# Reshaping a minibinder for a bacterial MIP18 family-like protein

The starting design is a helical minibinder that rests its first two helices against the target, a bacterial MIP18 family-like domain-containing protein.

Target sequence: MPPARPKKEEIEMTTTLITKEQIMDALKPIQDPELSIGIVDLGLIYDAKFDESTKKIIVEMTLTSPGCPVGPQLMAAVHTKAAGIPGVSDAEVKLVWTPKWDPKIMASEEAKDQLGIF

Starting binder sequence: GPSYAELVRIYDQFFALAVKENISLQMFDERYEANREWVAAEMAANLDDLEKIYERRRAELEAQQQ

Binder helix 1 lies across the target's helix at Gly71 to His79 and reaches its strand at Val93 and Leu95. Helix 2 meets the target's loop at Pro66 to Pro69. Every structure and outcome here comes from computation, not measurement.

Each design is compared with the working design, the best so far. Substituted residues are the binder's, and the partners they touch are the target's.

## Arg31Gln + Trp38Tyr

Q: In helix 2, Arg31 touches Pro66 and Gly67, and Trp38 touches Gln73. Is this pair predicted to gain affinity?

A: Yes, predicted affinity improves greatly, and this becomes the working design. Gln31 only grazes the loop, while Tyr38 keeps Gln73. Smaller side chains may let the helix settle better, but neither substitution can take the credit alone.

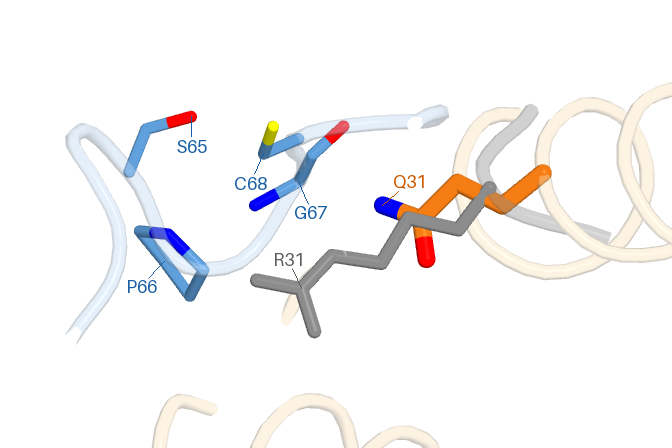
Arg31Gln beside target Ser65 to Cys68, with the old side chain gray, the new one orange and the target blue. Each close-up shows one of several predicted models, with close polar atoms joined by dashes; a bond that most other predictions lack is treated as absent in the text.

## Leu17Gly + Asn35Glu

Q: Leu17 lies against Pro66, Leu95 and Trp97. Asn35 touches Pro72 and hydrogen-bonds to the Pro69 backbone. Do these substitutions hurt predicted binding?

A: Yes, badly. Gly17 merely brushes Trp97, and Glu35 loses the backbone bond. Binder Glu21 also loses its bond to Trp97, though Gln31 gains one to Pro66. Glycine probably leaves a hydrophobic patch uncovered and loosens the helix.

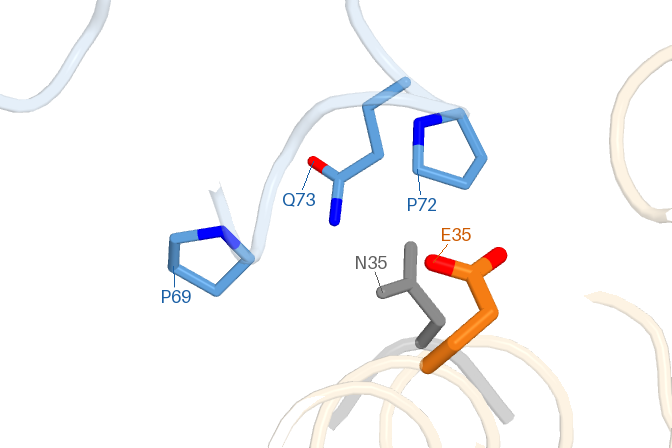
Asn35Glu near target Pro69, Pro72 and Gln73.

## Tyr11Leu + Asn35Gln

Q: Tyr11 and Asn35 both touch Pro72, and Asn35 bonds to Pro69. Might this variant be expected to bind more poorly?

A: Yes, much poorer binding is expected. Yet Leu11 and Gln35 keep those contacts, which therefore leave the loss unexplained.

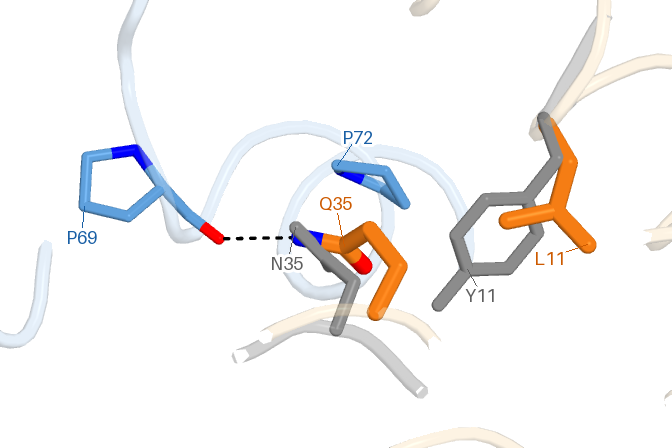
Tyr11Leu + Asn35Gln with target Pro69 and Pro72.

## Gln13Tyr + Glu21Leu

Q: Gln13 touches Met75 and bonds to the Val93 and Leu95 backbone. Glu21 touches Pro66 and bonds to Trp97. Does predicted affinity rise?

A: No, it falls sharply, and the binder cannot be placed reliably. Tyrosine lacks the amide that can both donate to and accept from a strand edge, and leucine's side chain cannot hydrogen-bond. Either loss could matter.

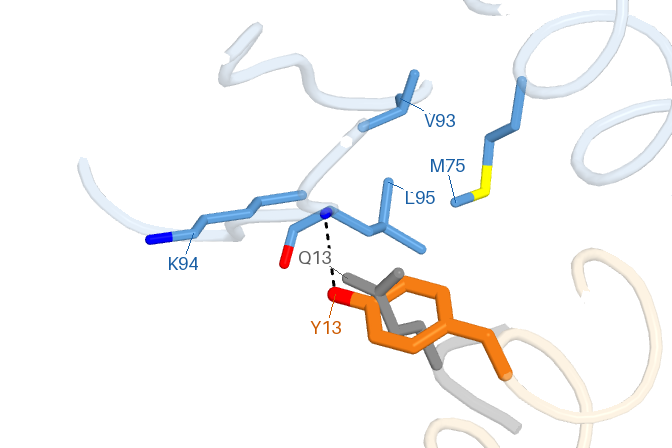
Gln13Tyr by target Met75, Val93, Lys94 and Leu95.

## Glu6Arg + Met43Tyr

Q: Glu6 rests against His79, near the like-charged Asp90, while Met43 has no lasting partner. Does this pair hurt modelled binding?

A: Yes, severely, leaving the binder's position uncertain. Arginine might seem a natural match for Asp90, but any benefit fails to show alongside Met43Tyr.

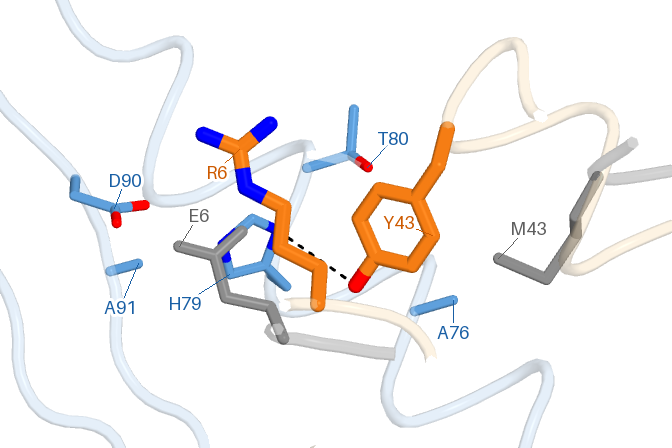
Glu6Arg with target Ala76, His79, Thr80, Asp90 and Ala91.

## Glu6Asn

Q: Now Glu6, the neighbor of His79, changes alone. Should we expect poorer binding?

A: Yes, far poorer binding is predicted. Asn6 gains hydrogen bonds to His79 and Asp90, while binder Ile23 loses Pro66. The new bonds evidently do not compensate. Perhaps glutamate serves the start of helix 1 better, where negative charge is often stabilizing.

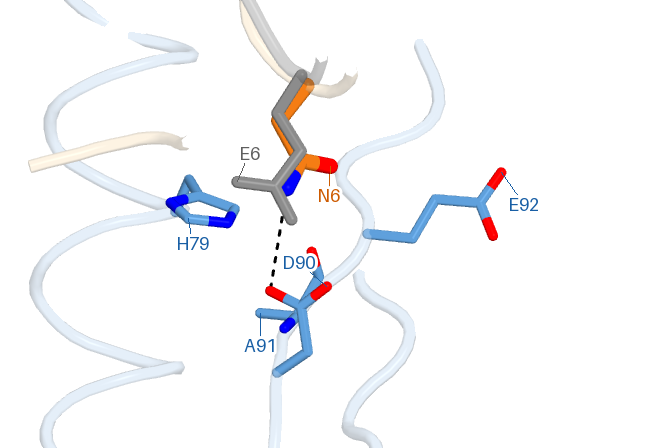
Glu6Asn beside target His79, Asp90, Ala91 and Glu92.

## Gln13Glu + Tyr38His

Q: Gln13 bonds to the Val93 and Leu95 backbone, and Tyr38 touches Gln73. Is this a predicted gain in affinity?

A: No, it is a large predicted loss. His38 keeps Gln73. Glu13 reaches Lys94 but loses the Val93 bond, plausibly because a carboxylate cannot donate hydrogen to a backbone carbonyl. Elsewhere, binder Leu17 loses Pro66 and Gln31 bonds to it.

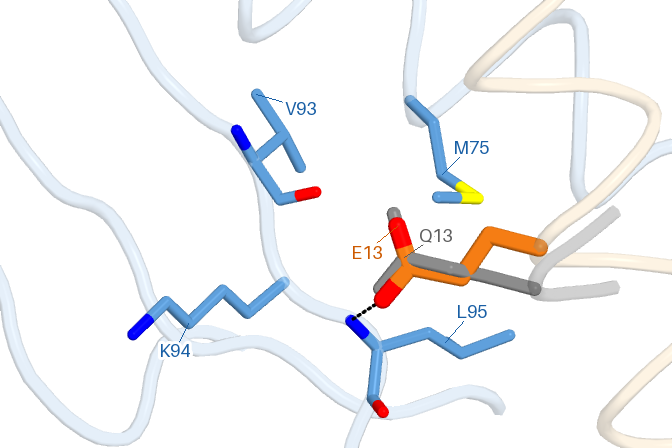
Gln13Glu against target Met75, Val93, Lys94 and Leu95.

## Ile23Val + Ala44Pro

Q: Ile23, in a loop, touches Pro66. Ala44, in helix 3, makes no consistent contact. Do these substitutions hurt predicted binding?

A: No, they help, and both enter the working design. Neither new residue holds a target contact, and binder Leu17 slips off Pro66, so the contacts offer no explanation. Proline might stiffen the start of helix 3.

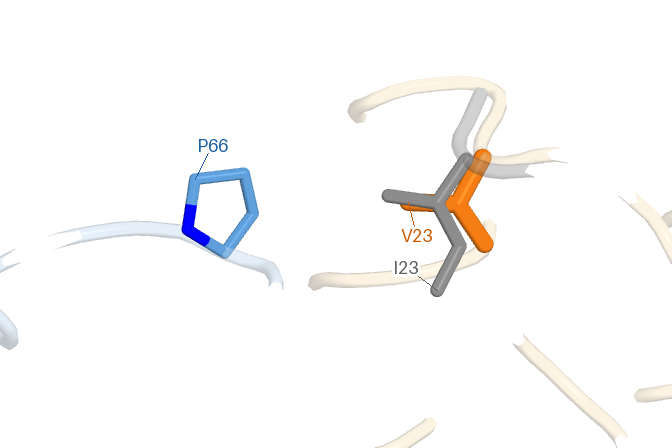
Ile23Val next to target Pro66.

## Asn46Ala

Q: Asn46, in helix 3, has no regular target partner. Might this variant be expected to bind more poorly?

A: No, predicted binding is similar, and the working design keeps Asn46. Ala46 also stays clear of the target. Binder Leu17 and Val23 regain Pro66, with no evident benefit.

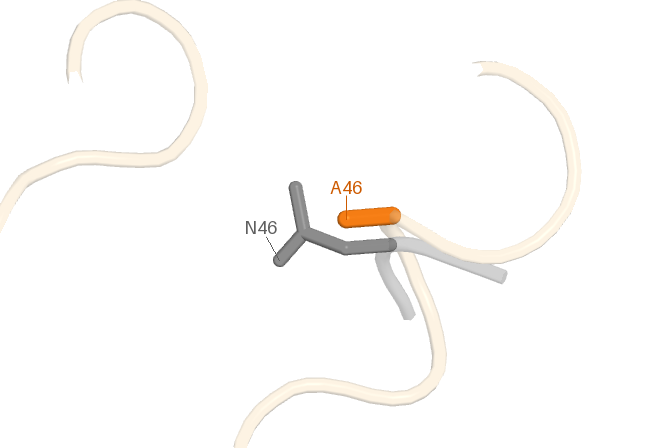
Asn46Ala, with no target residue near enough to draw.

## Ile10Val + Leu17Ile

Q: Ile10 sits against Pro72, Met75 and Ala76, and Leu17 against Leu95 and Trp97. Does this pair raise predicted affinity?

A: No, it lowers it greatly, and no dependable binding arrangement emerges. Valine removes a carbon and isoleucine moves a branch, suggesting that one or both sites need a particular shape as well as hydrophobicity.

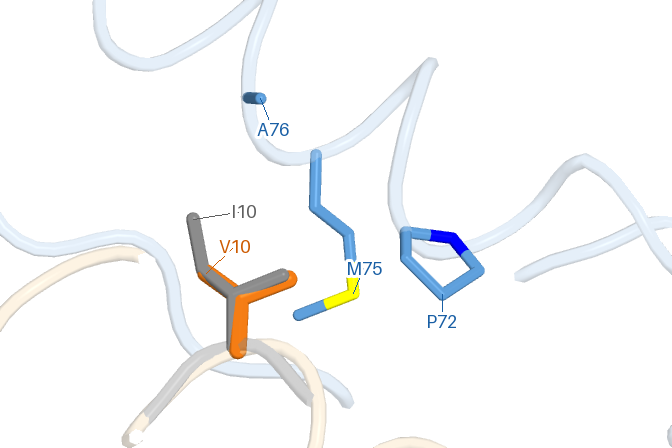
Ile10Val laid onto the earlier design's pose, with target Pro72, Met75 and Ala76.

## Ile10Leu + Gln31Asn

Q: Ile10 spans Pro72, Met75 and Ala76, while Gln31 now bonds to the Pro66 and Gly67 backbone. Does this pair hurt computed binding?

A: Yes, it hurts. Leu10 loses Pro72, and Asn31 loses the Gly67 bond while reaching Pro69. Binder Val23 regains Pro66. Altered branching at 10 or a shorter reach at 31 may be responsible.

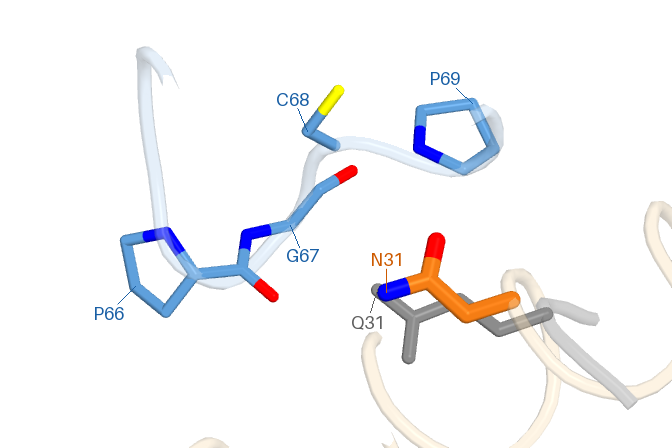
Gln31Asn along target Pro66, Gly67, Cys68 and Pro69.

## Pro2Tyr + Glu6Tyr

Q: Pro2 touches Ala76 and His79, and Glu6 also touches His79. Is poorer binding expected?

A: Yes, much poorer, and the model finds no trustworthy placement. Two large rings may crowd the target's helix, though even the small asparagine fares badly at 6.

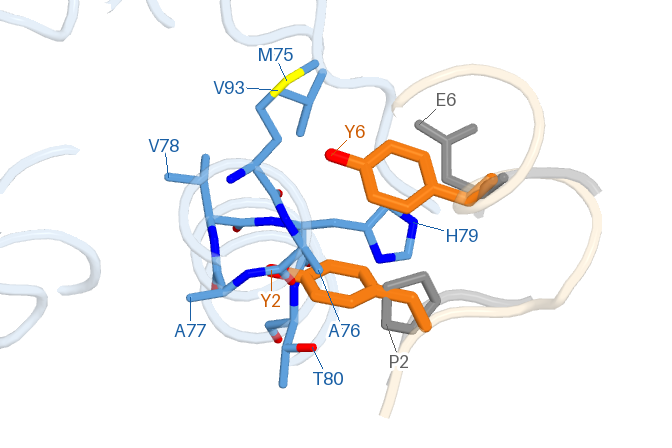
Pro2Tyr + Glu6Tyr laid onto the earlier design's pose, with target Met75 to Thr80 and Val93.

## Phe14Leu + Tyr38Phe

Q: Phe14 nestles among Leu63, Cys68, Gly71 and Pro72, and Tyr38 meets Gln73. Is this pair predicted to gain affinity?

A: No, predicted affinity drops steeply and the docking becomes uncertain. Glycine leaves room for a flat ring, which leucine may fill poorly. The lost hydroxyl at 38 could also contribute.

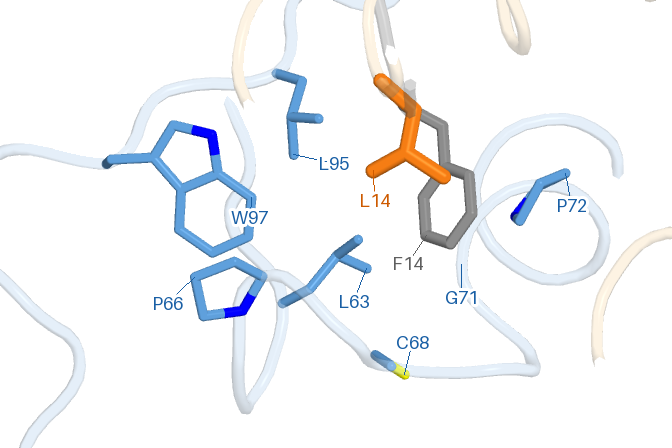
Phe14Leu among target Leu63, Pro66, Cys68, Gly71, Pro72, Leu95 and Trp97.

## Pro2Glu + Ile10Phe

Q: Pro2 touches Ala76 and His79, and Ile10 touches Pro72, Met75 and Ala76. Do these substitutions hurt predicted binding?

A: Yes, greatly, with no clear bound position. Glutamate gives up proline's compact nonpolar ring, and phenylalanine may be the wrong shape for isoleucine's site.

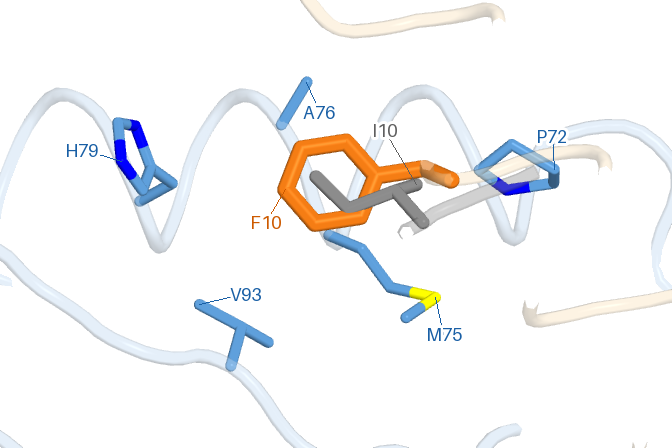
Ile10Phe with target Pro72, Met75, Ala76, His79 and Val93.

## Asp49Ser

Q: Asp49, in helix 3, makes no persistent target contact. Might this variant be expected to bind more poorly?

A: No, it should bind better by this prediction, and it becomes the working design. Ser49 has no target partner either, so the effect is presumably indirect, perhaps through removing a negative charge.

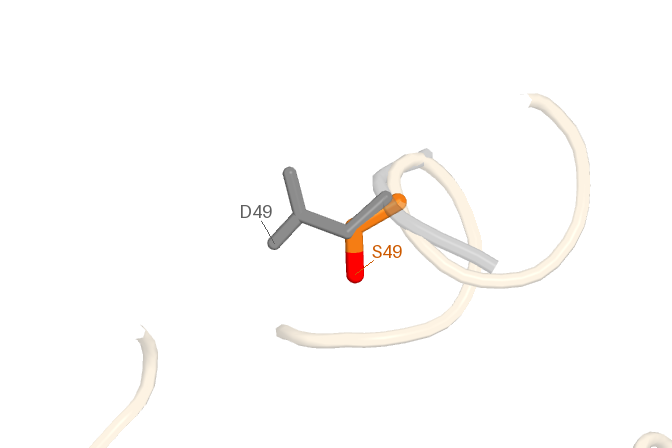
Asp49Ser, with no target residue within drawing range.

## Glu6Met + Ile10Phe

Q: Glu6 lies against His79, and Ile10 against Pro72, Met75 and Ala76. Does predicted affinity improve?

A: No, it falls a long way. Met6 keeps His79. Phe10 adds His79 and Val93 but leaves Pro72, as does binder Asn35. Since Leu10 also loses Pro72, holding that proline may matter more than reaching new partners.

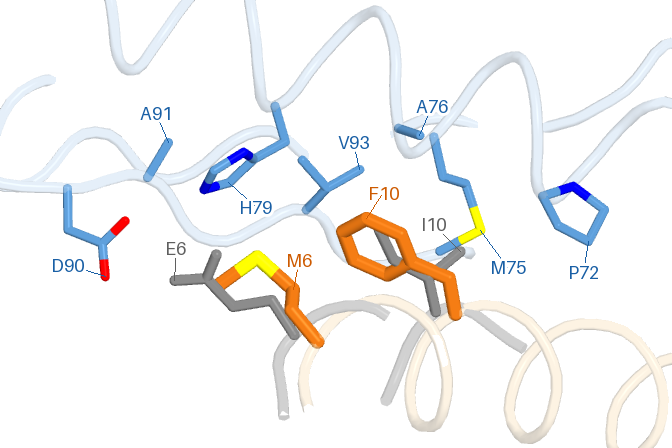
Glu6Met + Ile10Phe with target Pro72, Met75, Ala76, His79, Asp90, Ala91 and Val93.

## Leu7Phe + Glu21Gln

Q: Leu7 just brushes Ala76, while Glu21 touches Pro66 and bonds to Trp97. Does this pair hurt modelled binding?

A: Yes, heavily. Phe7 finds no lasting partner, Gln21 keeps Pro66 but loses Trp97, and binder Gln31 no longer nestles against Gly67. A carboxylate probably accepts tryptophan's NH better than an amide does, though Phe7 may share the blame.

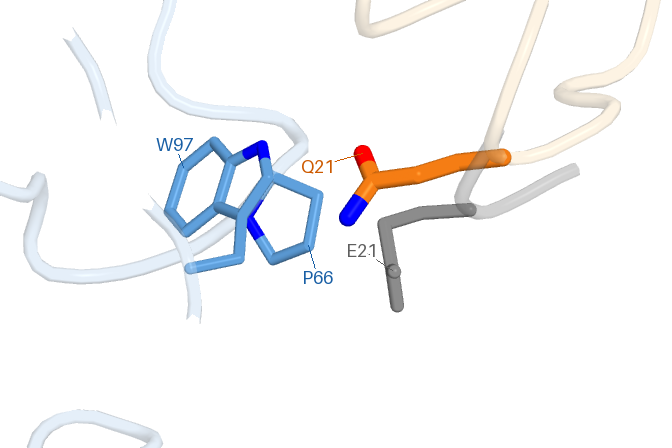
Glu21Gln with target Pro66 and Trp97.

## The final design and what the target wants

The best design carries Ile23Val + Arg31Gln + Trp38Tyr + Ala44Pro + Asp49Ser. It is predicted to bind far better than the start, with a confidently modelled interface.

Final binder sequence: GPSYAELVRIYDQFFALAVKENVSLQMFDEQYEANREYVAAEMPANLDSLEKIYERRRAELEAQQQ

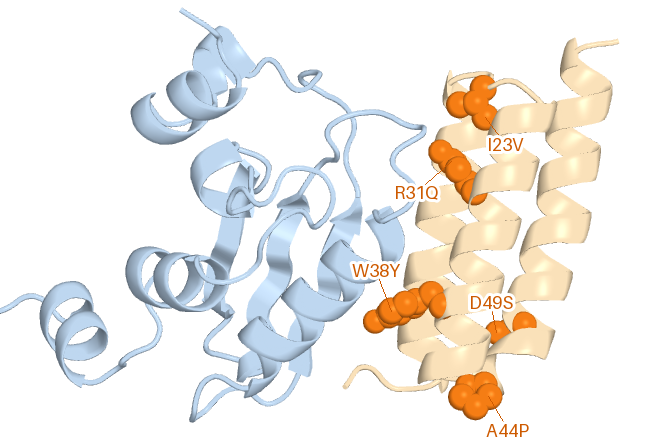
The final complex, with the target pale blue, the binder pale orange and the changed side chains as orange spheres.

The predictions favor a closely fitted hydrophobic stripe on binder helix 1: branched Ile10 across target Pro72, Met75 and Ala76, aromatic Phe14 over Gly71, and Leu17 against Leu95 and Trp97. Binder Pro2 and Glu6 flank target His79, and Tyr11 leans on Pro72.

They also favor specific polar partners: the binder's Gln13 amide for the Val93 and Leu95 backbone, its Glu21 carboxylate for Trp97, and its Gln31 and Asn35 amides for the backbone at Gly67 and Pro69. Binder Tyr38 covers target Gln73, while Val23 and Met27 meet Pro66 and Gly67.

The predictions argue against reshaping the stripe, replacing Glu6, adding bulky rings near the binder's N-terminus or giving up those hydrogen bonds. Most of this evidence comes from paired substitutions, so individual preferences remain inferences. Helix 3, away from the interface, appears to offer more room for change.